User: My target is a BolA-like protein from Meloidogyne. The site spans a glycine-rich loop and nearby strands and helices, and my binder is an antibody Fv.

Target: MSSDNLQTESILKLLRGQFPEENGDVVKVEDISGGCGAMFKVSVESTQFEGIPKVKQHKMINEVLKKEIKEMHGIVIETKPLKK

Starting Fv: VH: QVQLVQSGAEVKKPGSSVKVSCKASGGTFSRAAIGWVRQAPGQGLEWVGSVILTLGRINYARKFQGRVTITADKSSNIAYMELTSLRFEDTAVYYCARYGGYFVRTPDDIIGEMEVVWGQGTTVTVSS VL: QSALTQPPSASGSPGQSVTISCTGTYNDVEQLDFVSWYQQHAGKVPKLMIFEATNRASGVPDRFSGSKSGNTASLTVSGLQAEDEADYYCSSDDSKLRRQVFGGGTKLTVL

Structure prediction before any mutation:
């Protein structure tokens, strides 16, 4: 994470490291913060999710963002398996 | 446990300003959000504004825009709210609140927790 | 901008259930996913009871529950006890306006 501020671009970069566009993966990050703290909505569509239970798909996102999530108020995660 | 200790009560004249402080004790503001909420006598809770330290973002309720300034000093763990051009209707108890914990929401589940720690409140009385 | 409407009062007898509503405007219905409920006894600071519409905060008895349907969030207090007599506020974290909004509050009386 860069110096002091959590940013949409940093989250996007981390997710694209695990879910590269070159594989057809789609990563979206939206700042949905209100007044109570940092909140982000993360959507990942990936072939890596094919045949993987939803809970495990969400855990993969959580692991990529493990340090960043602890600095957030909340995160909304959506995943979608892609067929190769 | 984190506690929030606010500055003492203030009696102010109309047209003047007040600056309320909020200091974390037994913990830190670093990487948190600090909100300011007021409550006029016999009235409900009213959000004034907040600073979201992890974003470096400050937001104010529309009603207070132009009259309120919220700041925070990460190194000292003190947040401030300054309200200018005071009016009689600004008489209220002003609370700071620290939003802690985090949650993870998915379509099927919510995991985690949220903690809100409130300061003891600062009574601001606007009187001629 | 979002407004949250609560009934000004509610009442019930010990052992009964009481539900307090919190209705958003049409332009901010989706923000009810981020509704919190606060309890405030007279002369005390508010206490977080429910967050994310349905989750109990740590240490809150399970007789307090939150729900959401359409543009209305609800706090239900079951097995009503004398100490539940307090003011209850809903609050929404509005991402479009970058601000928090409080409902007007509901005074709960235990008969």

Reply: Every structure and binding outcome here is a computational prediction, not a measurement. Numbering runs sequentially along each chain, and each variant is compared with the baseline, the best design so far.

User: What should I expect from heavy-chain R to Y at position 105 with light-chain S to T at position 95? R105 pairs backbones with target I75 and I77 and touches V76; S95 touches target I32.

Reply: Binding is expected to diminish. Both replacements keep those contacts, leaving the decline unexplained.

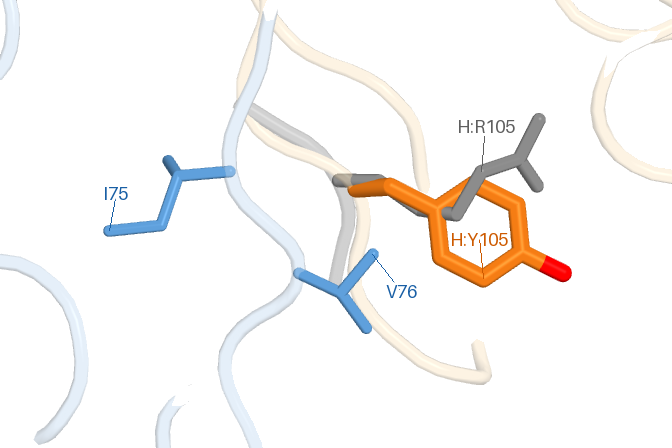
Heavy-chain R to Y at position 105 beside target I75 and V76, with the old side chain gray, the new orange and the target blue. The close-ups each come from a single predicted structure, whose polar contacts are dashed; some don't hold up in repeat predictions, and the text doesn't count them.

User: What is your verdict on heavy-chain Y to W at position 102 with light-chain R to I at position 98? Y102 touches target I69 and K70; R98 salt-bridges target D31 and hydrogen-bonds to S33.

Reply: Very unfavourable; predicted binding falls sharply. No reliable pose emerges, but isoleucine cannot form that salt bridge, and tryptophan may be too bulky.

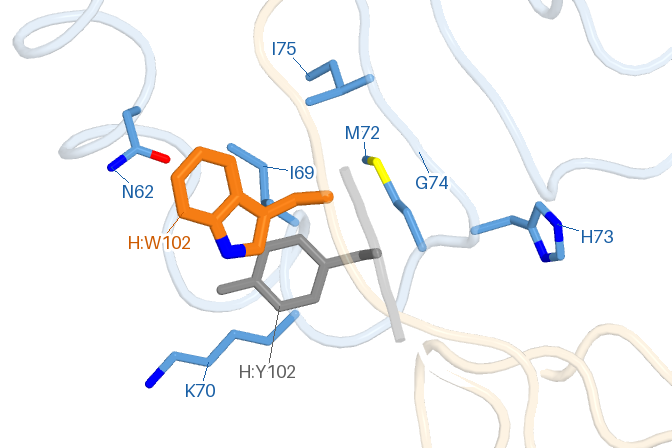
Heavy-chain Y to W at position 102 near target I69 and K70.

User: Can I order heavy-chain T to S at position 54 and Y to F at position 102 without losing binding? T54 pairs backbones with target L6 and touches E71; Y102 meets target I69 and K70.

Reply: Yes, binding is predicted to improve, and both carry forward. S54 adds a hydrogen bond to target E71's backbone, while F102 contacts target I69 and M72 through I75. Dropping the hydroxyl may let the ring settle closer, though either mutation could be responsible.

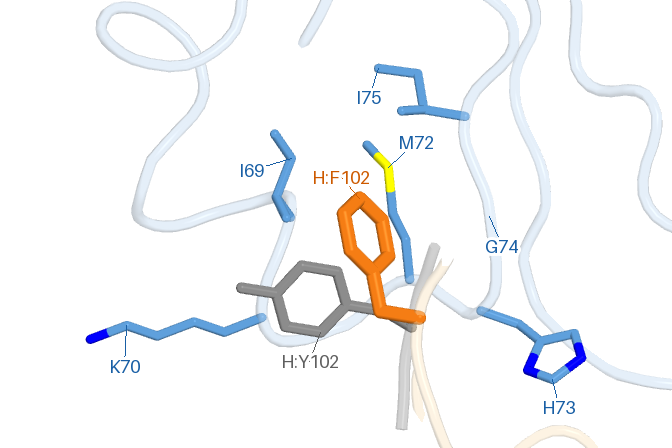
Heavy-chain Y to F at position 102 near target I69 and M72 through I75.

User: How do heavy-chain I to V at position 110 and light-chain Q to E at position 100 alter recognition? I110 has no lasting contact; Q100 touches target C36.

Reply: Predicted recognition improves, so both join the baseline. V110 still lacks a lasting contact and E100 still touches target C36, so the contacts offer no explanation.

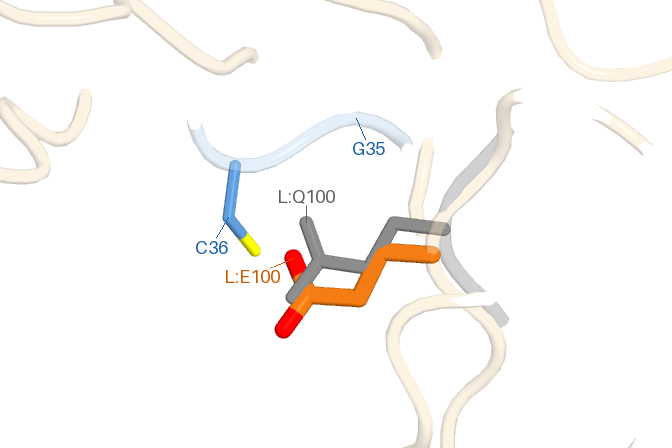
Light-chain Q to E at position 100 beside target G35 and C36.

User: Is affinity gained or lost with heavy-chain I to F at position 52 and L to Q at position 53? I52 rests against target G37 and A38; L53 grazes target N5.

Reply: Much predicted affinity is lost. Q53 still grazes target N5, but F52 now meets target G34, G35 and G37. Heavy-chain N59 gains a hydrogen bond to target G34, while heavy-chain L55 loses target L6. The ring may displace its own loop.

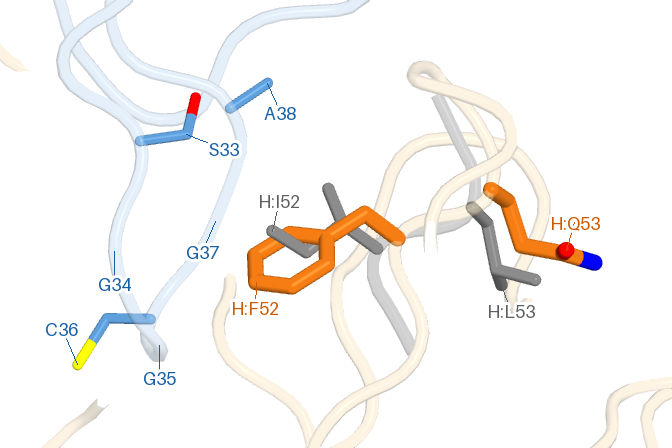
Heavy-chain I to F at position 52 and L to Q at position 53, with target S33 through A38.

User: Is the interaction reinforced by heavy-chain R to Y at position 105 with light-chain R to K at position 98? R105 lies along target I75 through I77; R98 salt-bridges target D31 and bonds to the D31 and S33 backbones.

Reply: No, it is predicted to be badly undermined. Y105 adds target M39, while K98 loses only the bond to target D31's backbone. Lysine may be a poor substitute for arginine's branched hydrogen-bonding group, though its effect is not isolated.

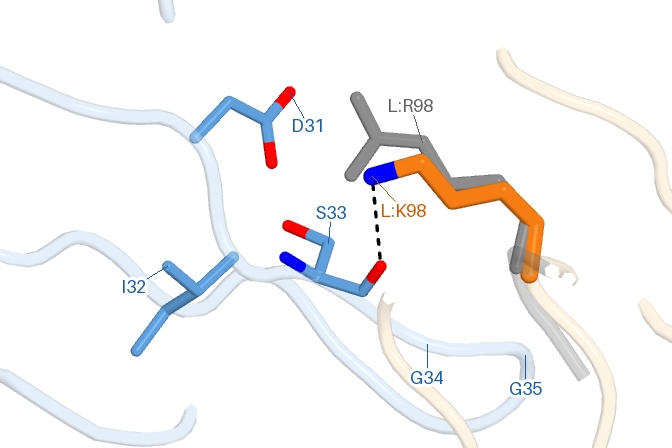
Light-chain R to K at position 98 beside target D31 and S33.

User: What is the expected effect of heavy-chain R to E at position 31 and R to Q at position 57? R31 touches target E71; R57 salt-bridges target D31.

Reply: Binding is expected to weaken. E31 still touches target E71, Q57 loses the bridge, and light-chain R98 loses both backbone bonds. Removing positive charge probably suits these acidic partners poorly.

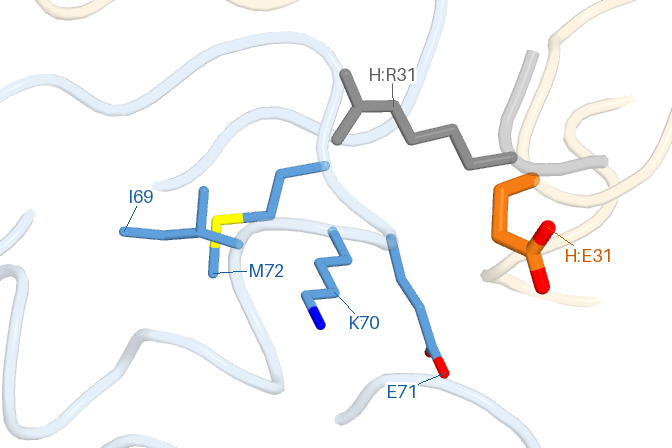
Heavy-chain R to E at position 31 beside target E71.

User: How would you judge heavy-chain F to D at position 103 and V to Y at position 104? F103 contacts target M39, H73 and G74 and pairs backbones with H73 and I75; V104 touches target I75 and I77.

Reply: Strongly unfavourable in the predictions. Y104 retains its partners, but D103 keeps only its backbone bonds, and light-chain R98 loses two hydrogen bonds. Charge replacing aromatic packing plausibly contributes.

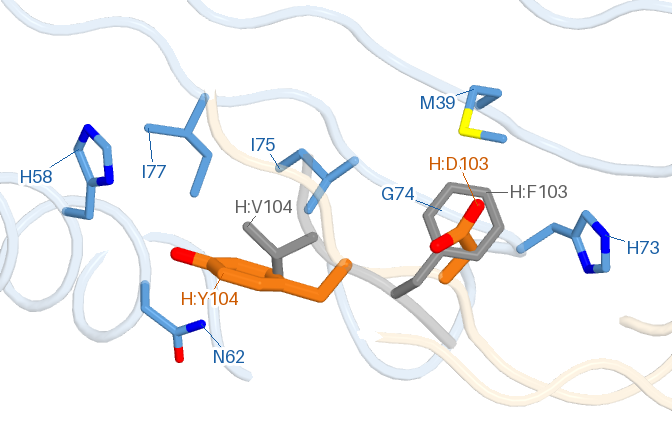
Heavy-chain F to D at position 103 and V to Y at position 104, with target M39, H73 and I75.

User: Can I safely order heavy-chain L to F at position 53, G to D at position 56 and P to M at position 107? L53 and G56 graze target N5; P107 brushes target I77 and E78.

Reply: No, predicted binding drops. F53 has no lasting contact, D56 grazes target N5, and M107 brushes target I77. Heavy-chain G101 gains a hydrogen bond to target H73, so the contacts reveal no clear cause.

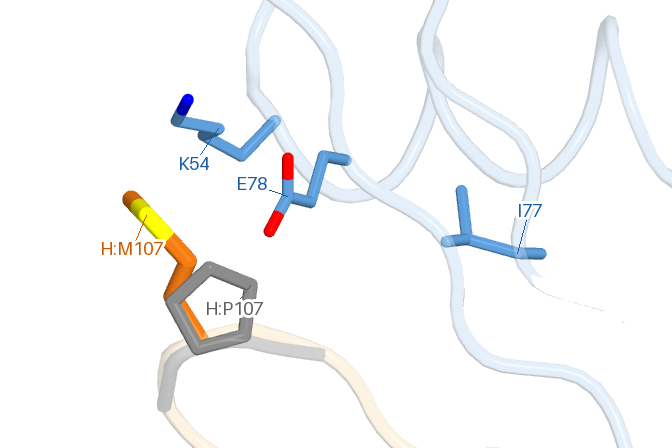
Heavy-chain P to M at position 107 near target I77 and E78.

User: What happens to recognition with heavy-chain I to T at position 111, plus light-chain A to P at position 57 and S to T at position 95? Only S95 has a consistent contact, with target I32.

Reply: Modelled recognition improves, and all three enter the baseline. T95 still touches target I32 and the others remain without stable contacts, so the benefit may be indirect.

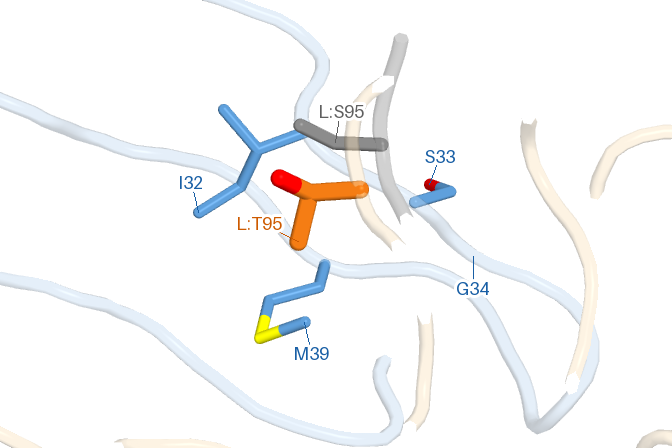
Light-chain S to T at position 95 beside target I32.

User: Does affinity rise or fall with light-chain D to Y at position 94 and E to Q at position 100? D94 grazes target G34; E100 touches target C36.

Reply: Predicted affinity falls steeply. Y94 reaches target M39, but Q100 loses target C36. Light-chain D93 loses target G34 and G35, and heavy-chain M114 loses target H73, suggesting a disturbed fit around the glycine-rich loop.

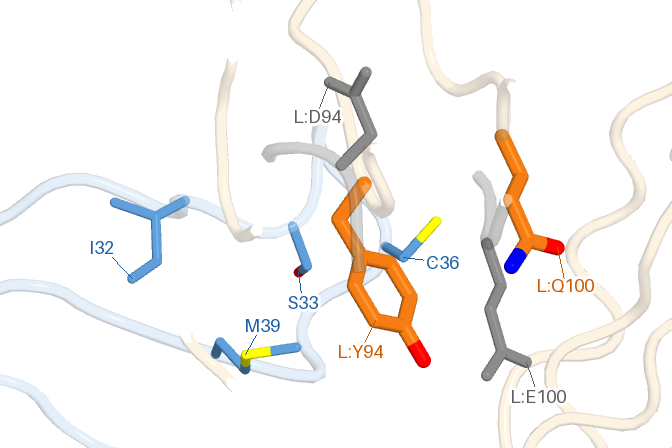
Light-chain D to Y at position 94 and E to Q at position 100, with target C36 and M39.

User: Is binding strengthened by heavy-chain Y to R at position 99 and T to A at position 106, with light-chain T to S at position 95? These touch target C36, H58 and I32, respectively.

Reply: No, it is predicted to weaken greatly. R99 and S95 keep their partners, but A106 only brushes target H58 and I77. Contacts elsewhere with target L6, E78 and D31's backbone disappear, despite a new bond to G34. Poorer packing may contribute.

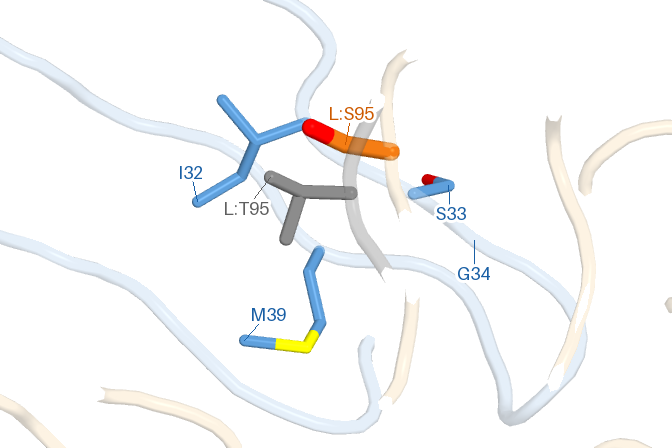
Light-chain T to S at position 95 beside target I32.

User: Briefly, what should heavy-chain L to P at position 55 and Y to K at position 99 do? L55 nestles against target L6, A38 and F40; Y99 touches target C36.

Reply: Binding is expected to diminish sharply. K99 retains target C36, but P55 touches only target D4. Heavy-chain S54 loses both hydrogen bonds, and heavy-chain A33 loses target C36. Proline may distort the loop while removing a hydrophobic anchor.

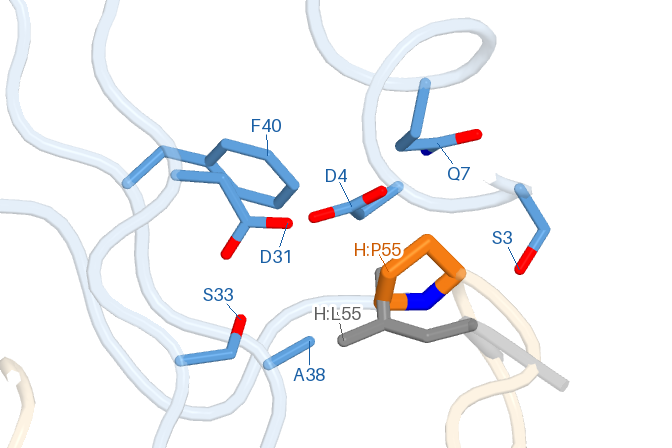
Heavy-chain L to P at position 55 near target D4, A38 and F40.

User: What is the verdict on heavy-chain S to K at position 50, L to I at position 55 and Y to Q at position 99? S50 hydrogen-bonds to target G35's backbone, L55 meets target L6, A38 and F40, and Y99 meets target C36.

Reply: Very unfavourable for predicted binding. Without a dependable pose, the new contacts are unknown; lysine might crowd the target loop.

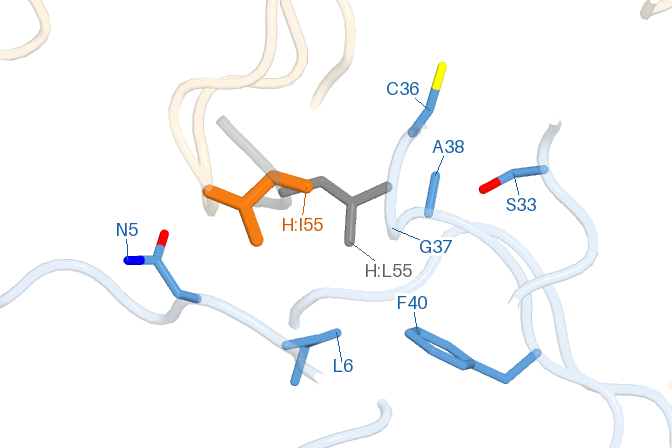
Heavy-chain L to I at position 55 near target L6, A38 and F40.

User: Can I order heavy-chain S to K at position 54 with light-chain R to S at position 99 without worry? S54 hydrogen-bonds to target L6 and E71; R99 grazes target G34 and G35.

Reply: No, binding is expected to drop. K54 still bonds to target L6 and touches E71, but loses the E71 hydrogen bond. That may outweigh S99's new backbone bond with target G35 and light-chain F34's added contact with target I32.

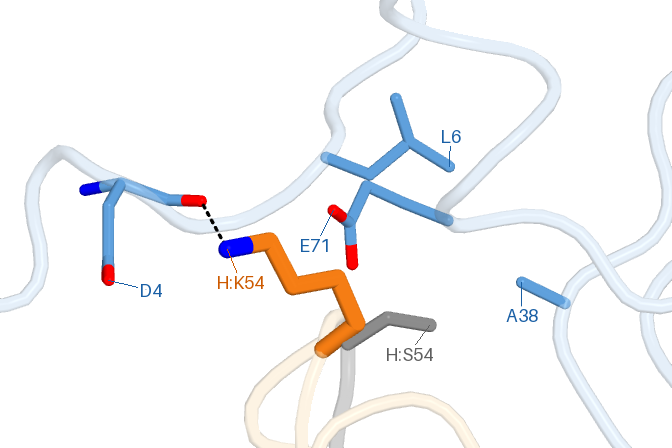
Heavy-chain S to K at position 54 near target L6 and E71.

User: How does recognition respond to heavy-chain Y to L at position 99 with light-chain D to G at position 93? Both touch target C36; D93 also touches target G34 and bonds to the G35 and C36 backbones.

Reply: Predicted recognition worsens greatly, with no trustworthy pose. Altering two partners of target C36 may loosen the hold on its loop.

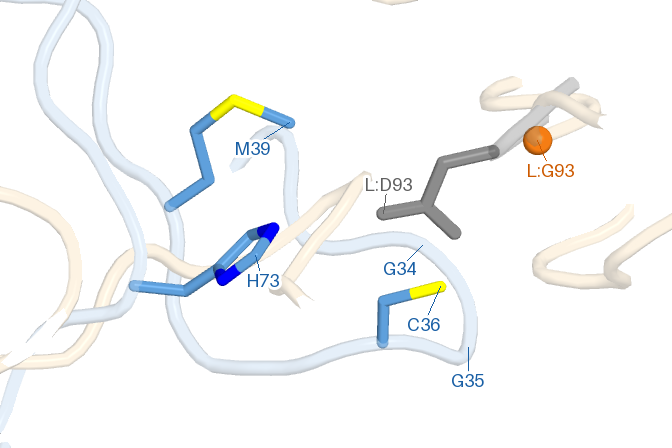
Light-chain D to G at position 93, laid onto the baseline's pose, near target G34 through C36.

User: Do heavy-chain V to S at position 104 and light-chain R to K at position 98 gain or lose affinity? V104 contacts target I75 and I77; R98 bonds to target D31 and S33.

Reply: They lose a great deal of predicted affinity. K98 keeps its bonds here, but S104 merely brushes the isoleucines, and heavy-chain P107 loses target E78. Serine probably suits this hydrophobic patch poorly, though lysine may also contribute.

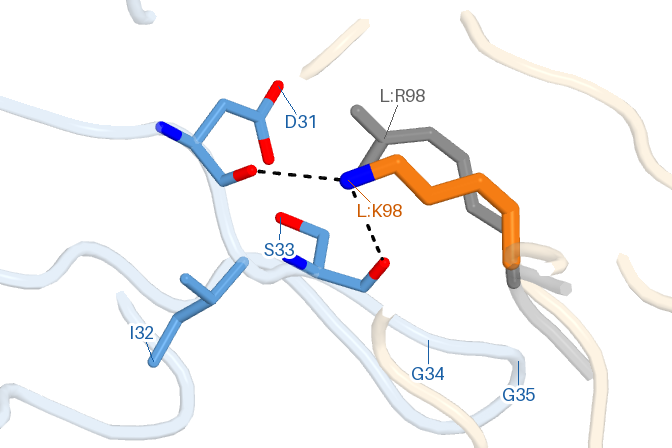
Light-chain R to K at position 98 near target D31 through G35.

User: Which design comes out best?

Reply: The current baseline does: VH: QVQLVQSGAEVKKPGSSVKVSCKASGGTFSRAAIGWVRQAPGQGLEWVGSVILSLGRINYARKFQGRVTITADKSSNIAYMELTSLRFEDTAVYYCARYGGFFVRTPDDVTGEMEVVWGQGTTVTVSS VL: QSALTQPPSASGSPGQSVTISCTGTYNDVEQLDFVSWYQQHAGKVPKLMIFEATNRPSGVPDRFSGSKSGNTASLTVSGLQAEDEADYYCSSDDTKLRREVFGGGTKLTVL

It carries heavy-chain S54, F102, V110 and T111 with light-chain P57, T95 and E100. Its interface is confidently modelled, and its predicted binding is far better than the starting design's.

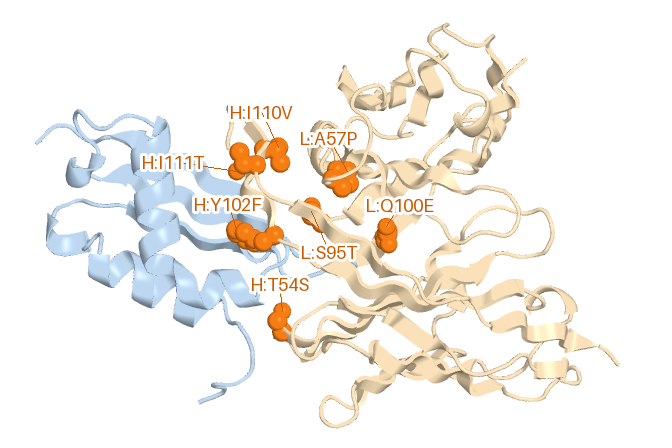
The final complex, target pale blue and binder pale orange, with mutated side chains as orange spheres.

User: What does this target want from a binder?

Reply: Because the mutations come in groups, individual preferences are inferences. The predictions favor heavy-chain F103 and R105 pairing backbones along target H73 through I77, supported by hydrophobic packing from F102, F103 and V104. Elsewhere on the heavy chain, they favor aliphatic I52 and L55 against target A38, and small, polar S50 and S54 for hydrogen bonds.

Around target C36, they favor aromatic heavy-chain Y99 with acidic light-chain D93 and E100. Arginines suit the target's acids: heavy-chain R31 faces target E71, while heavy-chain R57 and light-chain R98 face target D31.

The predictions argue against replacing those arginines, putting polar or charged groups at the hydrophobic anchors, enlarging heavy-chain positions 50, 52 or 54, or placing proline at heavy-chain position 55.